Reading a helical interface, one substitution at a time

The surface this binder covers is made of helices from a bacterial ATPase domain. Greasy side chains form a central strip, and charged ones, both positive and negative, stand around it. A binder here needs nonpolar side chains for the strip and well-chosen polar or charged ones for the rim. The target is a histidine kinase/HSP90-like ATPase domain-containing protein from Croceicoccus, and the binder is a small helical protein of 65 residues. No binding has been measured for any design below: the structures and the outcomes are both computed, so each verdict is a prediction.

Target sequence: MSFAADPQISVPATLLAVRDLSDFLRDRCLAAGIDEGAAMELDLALVEAANNIVQHGLEGAGDKIGLSLELTDEIATLVLTDGGPPASADLFTADAAAPDPLAESGRGMMIIQKCVDSVDYDSEGGVNRLTLTKRLLSA
Starting binder sequence: PSEEFRRYEREFMDLLEEFLETGDEEVLERMAELVERGREDEDFYNSADVKVDGLTDYVEKMRRR

Backbone model:
Amino acid sequence: MSFAADPQISVPATLLAVRDLSDFLRDRCLAAGIDEGAAMELDLALVEAANNIVQHGLEGAGDKIGLSLELTDEIATLVLTDGGPPASADLFTADAAAPDPLAESGRGMMIIQKCVDSVDYDSEGGVNRLTLTKRLLSA
Amino acid sequence: PSEEFRRYEREFMDLLEEFLETGDEEVLERMAELVERGREDEDFYNSADVKVDGLTDYVEKMRRR
Repeated sequence: MSFAADPQISVPATLLAVRDLSDFLRDRCLAAGIDEGAAMELDLALVEAANNIVQHGLEGAGDKIGLSLELTDEIATLVLTDGGPPASADLFTADAAAPDPLAESGRGMMIIQKCVDSVDYDSEGGVNRLTLTKRLLSA
Repeated sequence: PSEEFRRYEREFMDLLEEFLETGDEEVLERMAELVERGREDEDFYNSADVKVDGLTDYVEKMRRR
């Protein structure tokens, strides 16, 4: 019996390395037989979330982003981790009132919410954890 | 990033949000046209923030469906 059931990867916290996370996700979705449309939405949410982590915590990010996947027939769960400073509560909440009207760059959270069913953010013990969950429906 | 690129990125994100809300194939075609305009200016696109690169990949895959 194996204790390492969930695939995971860790990459530098750079915009360039986000592509490695995307490749990892795409490979695992293909192997799990996940619908291409669902996989593309998961990828879109991953890219946007990872970009936000890099851009908001680059100087204090702890240099790495971790990605853990749990992919079943019914649910896909993505967990992103980093060791940077805690994100603003507004960045990953469902409250659309959070975006600064002058910035115009706060649309990433809306995109994520359109692609997955739930977004959960936790910052504890020096580790930030963003959990994205999508129910997988029969096409 | 230049003001031209920031406007491009903003317009792309507006269209992406609309497409995700509506599924309207006309919006998808407008996104594809915008992406092609950006790519025609190779110096502009290659010098710009690579953040949108993964997002434009989504557009291309959806058009092929």

On the target, the greasy strip includes Leu15, Met40, Leu44, Val47, Met110 and Ile111. Around it stand Arg19, Arg26, Arg107 and Lys114, which are positive, and Glu36, Glu48 and Glu104, which are negative. The binder meets this surface with its first and third helices. From helix 1, Leu16 and Leu20 pack on the target's Leu44 and Ile111, while Asp14 and Glu17 form salt bridges with its Arg107. From helix 3, Tyr58 packs on the target's Met40 and Leu44, and Asp53 pairs with its Arg19. This starting design is the first template. Each mutant is compared with the current template and replaces it only if it ranks better.

The first mutant carries Leu55His, in helix 3 of the binder. Leu55 packs on Leu44 and Val47 of the target. The mutant ranks worse, and the template stays. The model does not place the histidine reliably, so its new contacts cannot be read. A likely reason is polarity: histidine is a poorer match than leucine for two greasy neighbors.

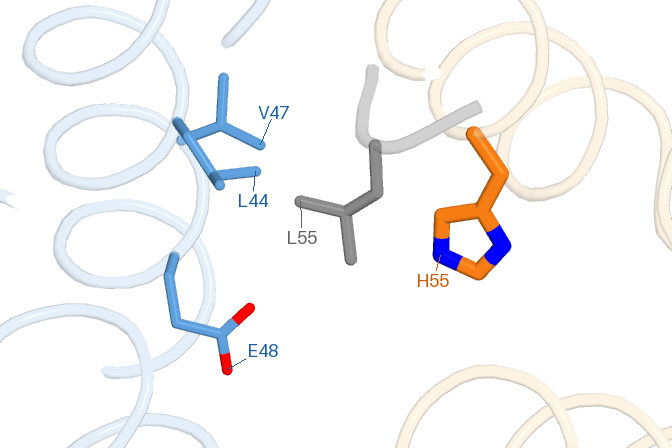
Close-up of Leu55His with the target's Leu44, Val47 and Glu48; the old side chain is gray, the new one orange and the target's residues blue. These views use one predicted model apiece and draw its polar contacts as dashes; the text goes by what most predictions agree on, which may be fewer bonds.

Next comes Lys61Ala, further along helix 3. Lys61 packs on the target's Met40 but also lies near Arg26, which has the same charge. The substitution is predicted to be harmless, neither gaining nor losing rank, and the template is kept. No dependable placement is available for the alanine. Perhaps losing the lysine's packing is offset by losing an unfavorable charge pair.

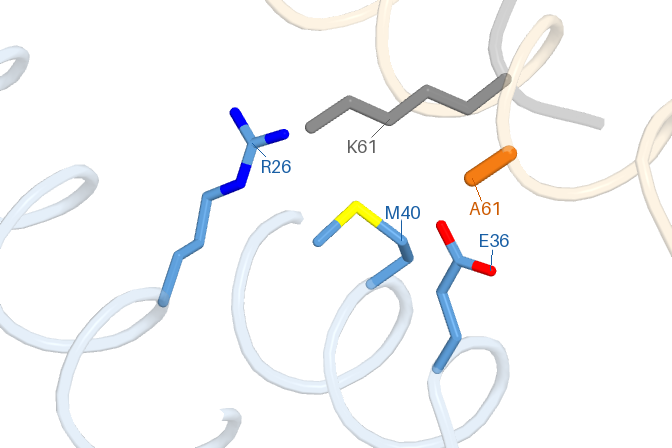
Close-up of Lys61Ala with the target's Arg26, Glu36 and Met40.

Ser47Gln changes a helix 3 residue that has no lasting contact with the target. This mutant is predicted to bind more weakly, so the template is unchanged. The glutamine's position is uncertain in the model, and the contacts do not explain the result.

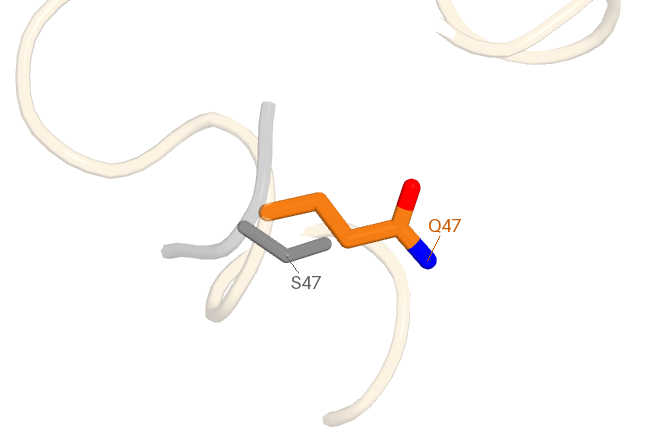
Close-up of Ser47Gln, with no target residue close enough to be drawn.

The next mutant combines Leu20Asn + Leu55Phe. Leu20, in helix 1, packs on the target's Leu44 and Ile111; Leu55, in helix 3, packs on Leu44 and Val47. Together the substitutions are predicted to destabilize the complex, and the template remains. Neither new side chain is placed with confidence. Asparagine is polar and would suit greasy neighbors poorly, but the pair cannot be split to show which change matters.

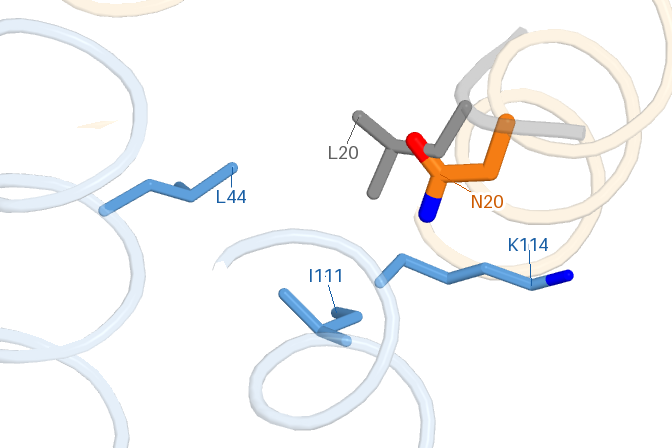
Close-up of Leu20Asn with the target's Leu44, Ile111 and Lys114.

Glu17Leu removes a charge from helix 1. Glu17 forms a salt bridge with the target's Arg107 and packs on Met110. The mutant ranks better and becomes the new template. Leu17 packs on the target's Met110 and Ile111, and the binder shifts in its pose. Some contacts elsewhere are exchanged: Arg10 now packs on Arg107 despite their like charges, while Leu20 and Leu55 lose their packing on Leu44. The likely gain is a nonpolar side chain beside nonpolar neighbors, which seems to outweigh the lost salt bridge.

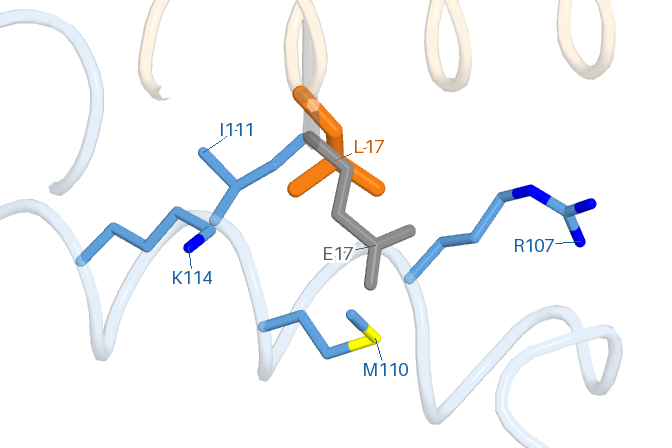
Close-up of Glu17Leu with the target's Arg107, Met110, Ile111 and Lys114.

Position 61 returns with Lys61Arg. In the shifted pose, Lys61 packs on the target's Glu36 and forms a salt bridge with it. The mutant ranks level with the template, which is retained. Arg61 pairs with the target's Asp43 instead and packs on Met40, though it sits near the like-charged Arg26. One salt bridge has replaced another, which may be why the ranking hardly moves.

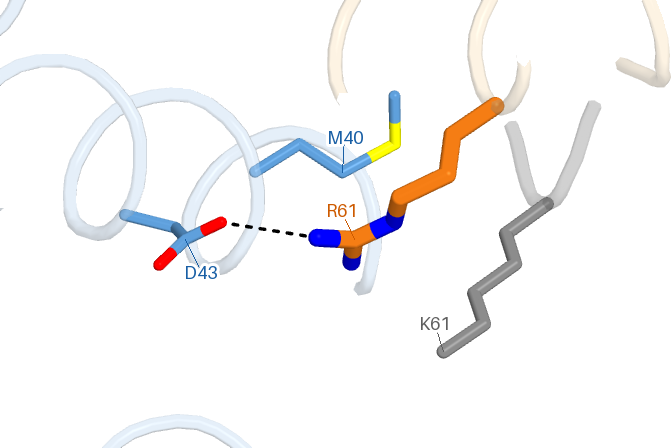
Close-up of Lys61Arg with the target's Met40 and Asp43.

Glu21His alters the far end of helix 1. Glu21 packs on the target's Lys114 and forms a salt bridge with it. The substitution is predicted to be very harmful, and the template stays in place. The histidine has no trustworthy position in the model. One possible reason is that histidine can carry a positive charge, which would be unwelcome beside a lysine.

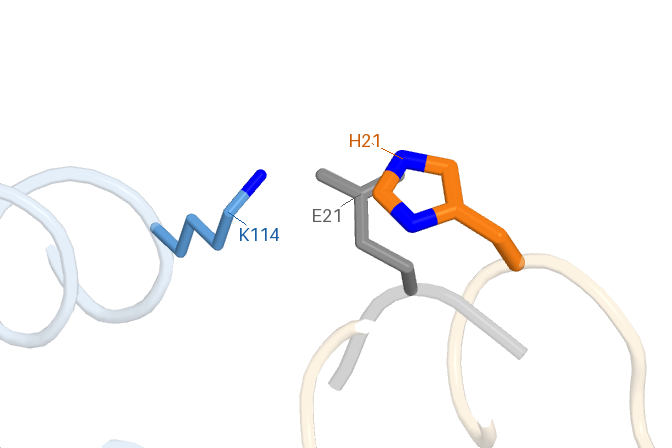
Close-up of Glu21His with the target's Lys114.

Val50Asp + Leu55Trp is a double change in helix 3. Val50 packs on the target's Arg19, and Leu55 now packs on Met40. The outcome is a tie, so the template is carried on. Asp50 forms a salt bridge with Arg19, whereas Trp55 finds no stable partner on the target. A gain in charge pairing may be balancing a loss of packing, but the two effects are not separated.

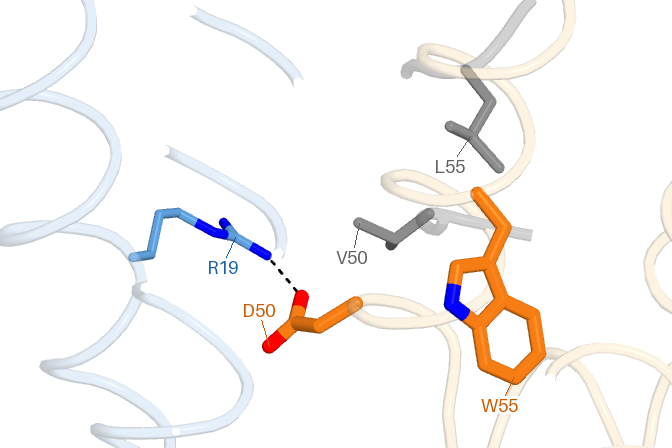
Close-up of Val50Asp and Leu55Trp with the target's Arg19.

Asn46Ser trims a residue in helix 3. Asn46 makes only light contact with the target's Leu16 and Arg19. The mutant is predicted to bind about as tightly as the template, which does not change. Ser46 has no steady contact, while Arg10 of the binder gains a salt bridge with the target's Glu104. With so little contact at position 46 to begin with, a small effect is unsurprising.

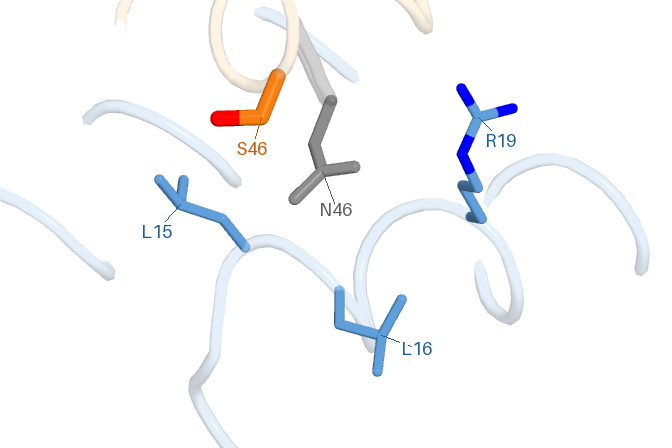
Close-up of Asn46Ser with the target's Leu15, Leu16 and Arg19.

Glu21Gln + Gly54Ala pairs a change in helix 1 with one in helix 3. Glu21 packs on the target's Lys114 and forms a salt bridge with it, while Gly54 just grazes Met40. This mutant is predicted to stabilize the complex and becomes the template. Gln21 keeps the packing on Lys114 without the salt bridge, and Ala54 lies lightly against Asp43 and Leu44. Elsewhere, Arg10 pairs with the target's Glu104, and the backbone of Ala48 hydrogen-bonds to Arg19. Alanine generally suits a helix better than glycine, which may contribute, but the credit cannot be divided between the two substitutions.

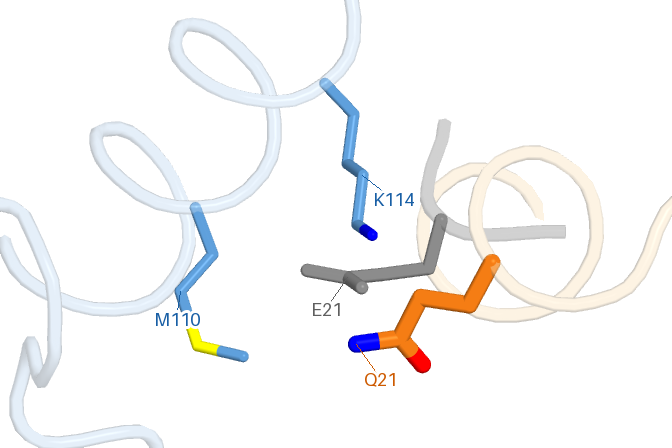
Close-up of Glu21Gln with the target's Met110 and Lys114.

Met62Gln lies near the end of helix 3. In the current template, Met62 has no persistent contact with the target. The mutant ranks far better and is the new template. Gln62 forms a hydrogen bond with the target's Glu36. Leu20 also regains its packing on Leu44, and Arg6 packs on Glu104, though Tyr58 gives up its contact with Leu44. A polar side chain plausibly suits a charged neighbor better than methionine does.

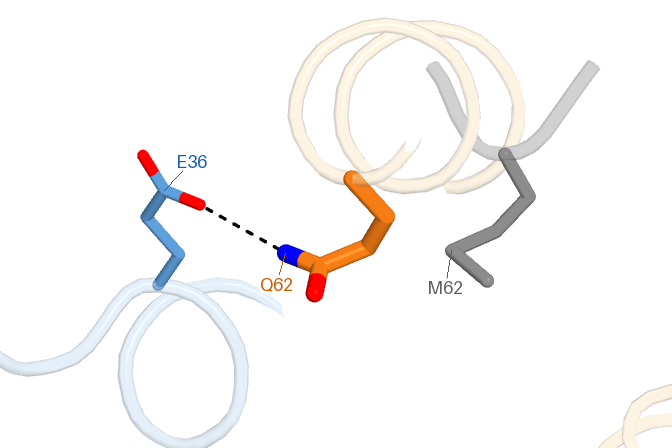
Close-up of Met62Gln with the target's Glu36.

Tyr58Arg replaces an aromatic residue in helix 3. Tyr58 packs on the target's Glu36, Gly37 and Met40. The mutant is predicted to bind much more weakly, and the template is not replaced. Arg58 keeps only the packing on Met40. Losses also appear elsewhere: Leu16 and Leu20 no longer pack on Leu44, and Gln62 loses its hydrogen bond to Glu36. Arginine has no aromatic ring to cover this patch, which probably matters more here than its positive charge near Glu36.

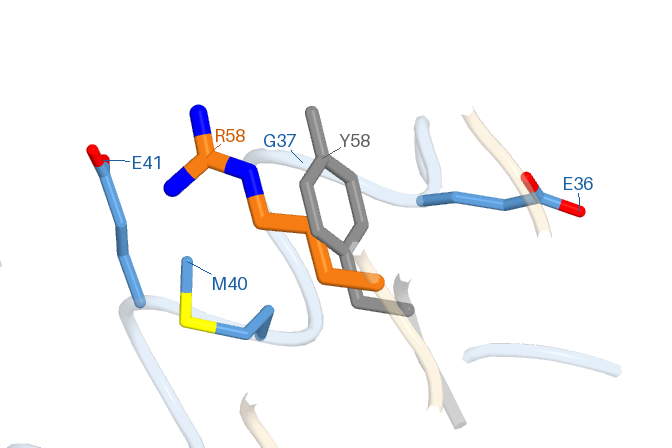
Close-up of Tyr58Arg with the target's Glu36, Gly37, Met40 and Glu41.

Leu20Met + Tyr58Phe makes two changes that look mild on paper. Leu20 packs on the target's Leu44, Ile111 and Lys114; Tyr58 packs on Glu36, Gly37 and Met40. The double mutant ranks far worse, leaving the template as it was. Neither new side chain can be located reliably. Methionine is still nonpolar and phenylalanine still aromatic, so general chemistry gives no clear reason for so large a drop, and the blame cannot be assigned.

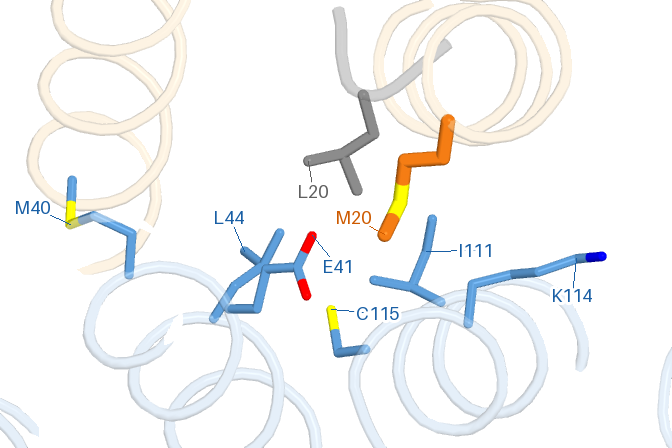
Close-up of Leu20Met with the target's Met40, Glu41, Leu44, Ile111, Lys114 and Cys115.

Leu20Ala + Asp57Lys joins a shortened side chain to a reversed charge. Leu20 has the packing just described, and Asp57, in helix 3, lightly touches the target's Arg26. The combination is predicted to be strongly harmful, and the template holds. Ala20 reaches only Lys114, and Lys57 now sits near the like-charged Arg26. Lost greasy surface and charge repulsion could each contribute, in unknown shares.

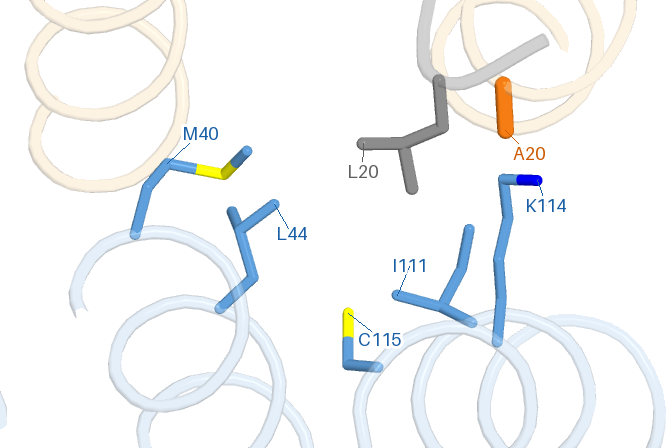
Close-up of Leu20Ala with the target's Met40, Leu44, Ile111, Lys114 and Cys115.

Leu16Met + Asp43Glu makes two conservative swaps. Leu16, in helix 1, packs on the target's Leu44 and Ile111; the binder's Asp43, in helix 3, packs on Leu15. The mutant ranks worse, so the template continues. Met16 keeps Ile111 but loses Leu44, and Glu43 only skims Leu15 and Gln55. Weaker packing fits the result, though either substitution could be responsible.

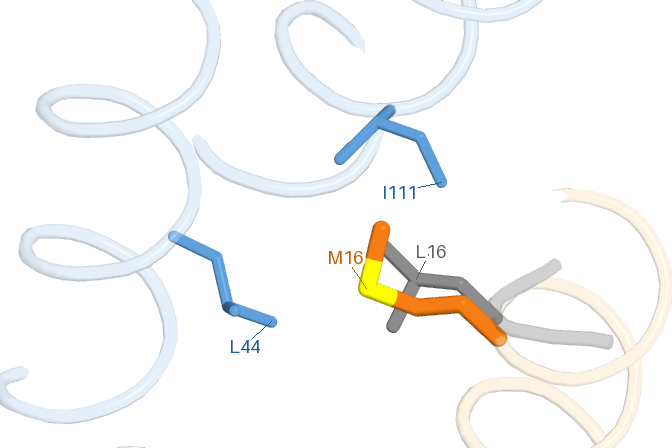
Close-up of Leu16Met with the target's Leu44 and Ile111.

Glu9Tyr places an aromatic ring in helix 1. Glu9 has no consistent contact with the target. The substitution is predicted to destabilize the complex severely, and the template is unaltered. The tyrosine's placement is too uncertain to interpret, so the contacts offer no explanation.

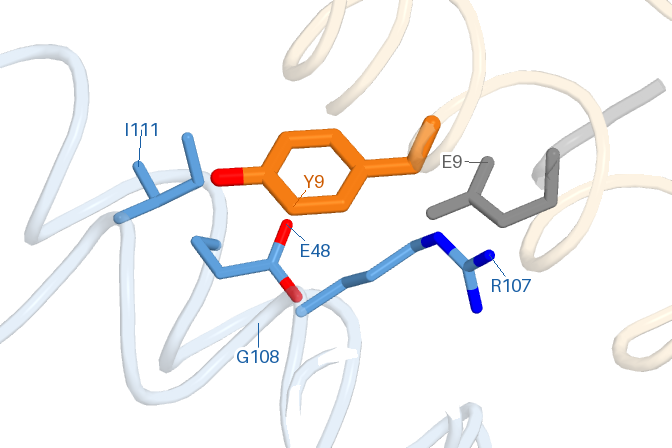
Close-up of Glu9Tyr with the target's Glu48, Arg107, Gly108 and Ile111.

Phe5Leu + Gln21Glu changes both ends of helix 1. Phe5 brushes the target's Gln55, and Gln21 brushes Lys114. The pair is predicted to bind far more weakly, and the template survives. Glu21 packs on Lys114 and regains the salt bridge, while Leu5 has no lasting contact. The pose shifts, and Leu20 loses its packing on the target's Leu44 and Ile111. That lost greasy packing may outweigh the new charge pair, but Phe5Leu could also play a part.

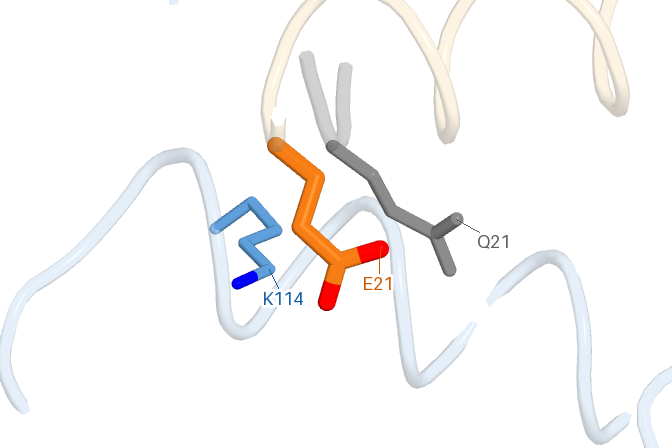
Close-up of Gln21Glu with the target's Lys114.

Gln21Asp changes position 21 alone. Gln21 again makes only slight contact with the target's Lys114. The mutant ranks far worse, and the template stands. Asp21 packs on Lys114 and forms a salt bridge with it, yet the pose shifts and Leu20 again loses Leu44 and Ile111. The likely lesson is that an added salt bridge does not pay for lost nonpolar packing.

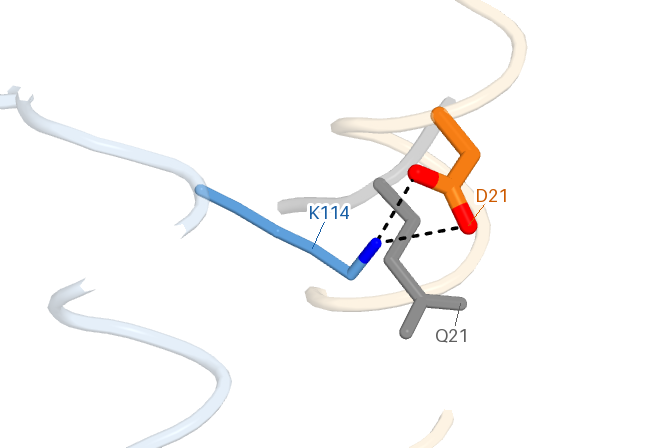
Close-up of Gln21Asp with the target's Lys114.

The overall best design is therefore the template set by Met62Gln. It carries Glu17Leu, Glu21Gln, Gly54Ala and Met62Gln, and it ranks far better than the starting design. Its interface is predicted with confidence.

Final binder sequence: PSEEFRRYEREFMDLLLEFLQTGDEEVLERMAELVERGREDEDFYNSADVKVDALTDYVEKQRRR

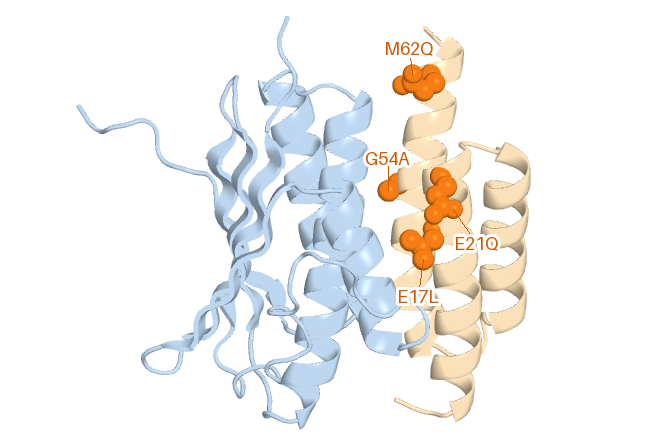
The whole final complex, with the target in pale blue, the binder in pale orange and the side chains that differ from the start as orange spheres.

What does this target want from a binder? The predictions favor a nonpolar face on helix 1. Leu16, Leu17 and Leu20 pack along the target's Leu44, Met110 and Ile111, and of these only Leu17 is supported by a substitution made alone. Every change at Leu16 or Leu20 came with a second one and ranked worse, so keeping leucine there is sensible rather than proven. Around this face, Asp14 pairs with the target's Arg107, and Arg6 and Arg10 pair with its Glu104.

On helix 3, the predictions favor tyrosine at position 58, against the target's Glu36, Gly37 and Met40; arginine alone is strongly disfavored there. Position 62 favors a polar side chain that can hydrogen-bond to Glu36, as glutamine does. Leucine at 55 suits the target's Met40 and Leu44, and histidine is disfavored. Acidic residues at 49 and 53 match the target's Arg19. Positions 46 and 61 look tolerant of the few changes tried.

Position 21 calls for care. Glutamine is part of the best design, though it arrived together with Gly54Ala. Aspartate is strongly disfavored in that design, as is glutamate when combined with Phe5Leu, even though both form a salt bridge with Lys114. Histidine also fared badly in an earlier template.

The predictions therefore advise against polar side chains facing the greasy strip, positive charge near Arg26 without a compensating partner, and new salt bridges that cost Leu20 its packing. They also advise caution at positions 9 and 47, where tyrosine and glutamine respectively rank worse for reasons the contacts do not show.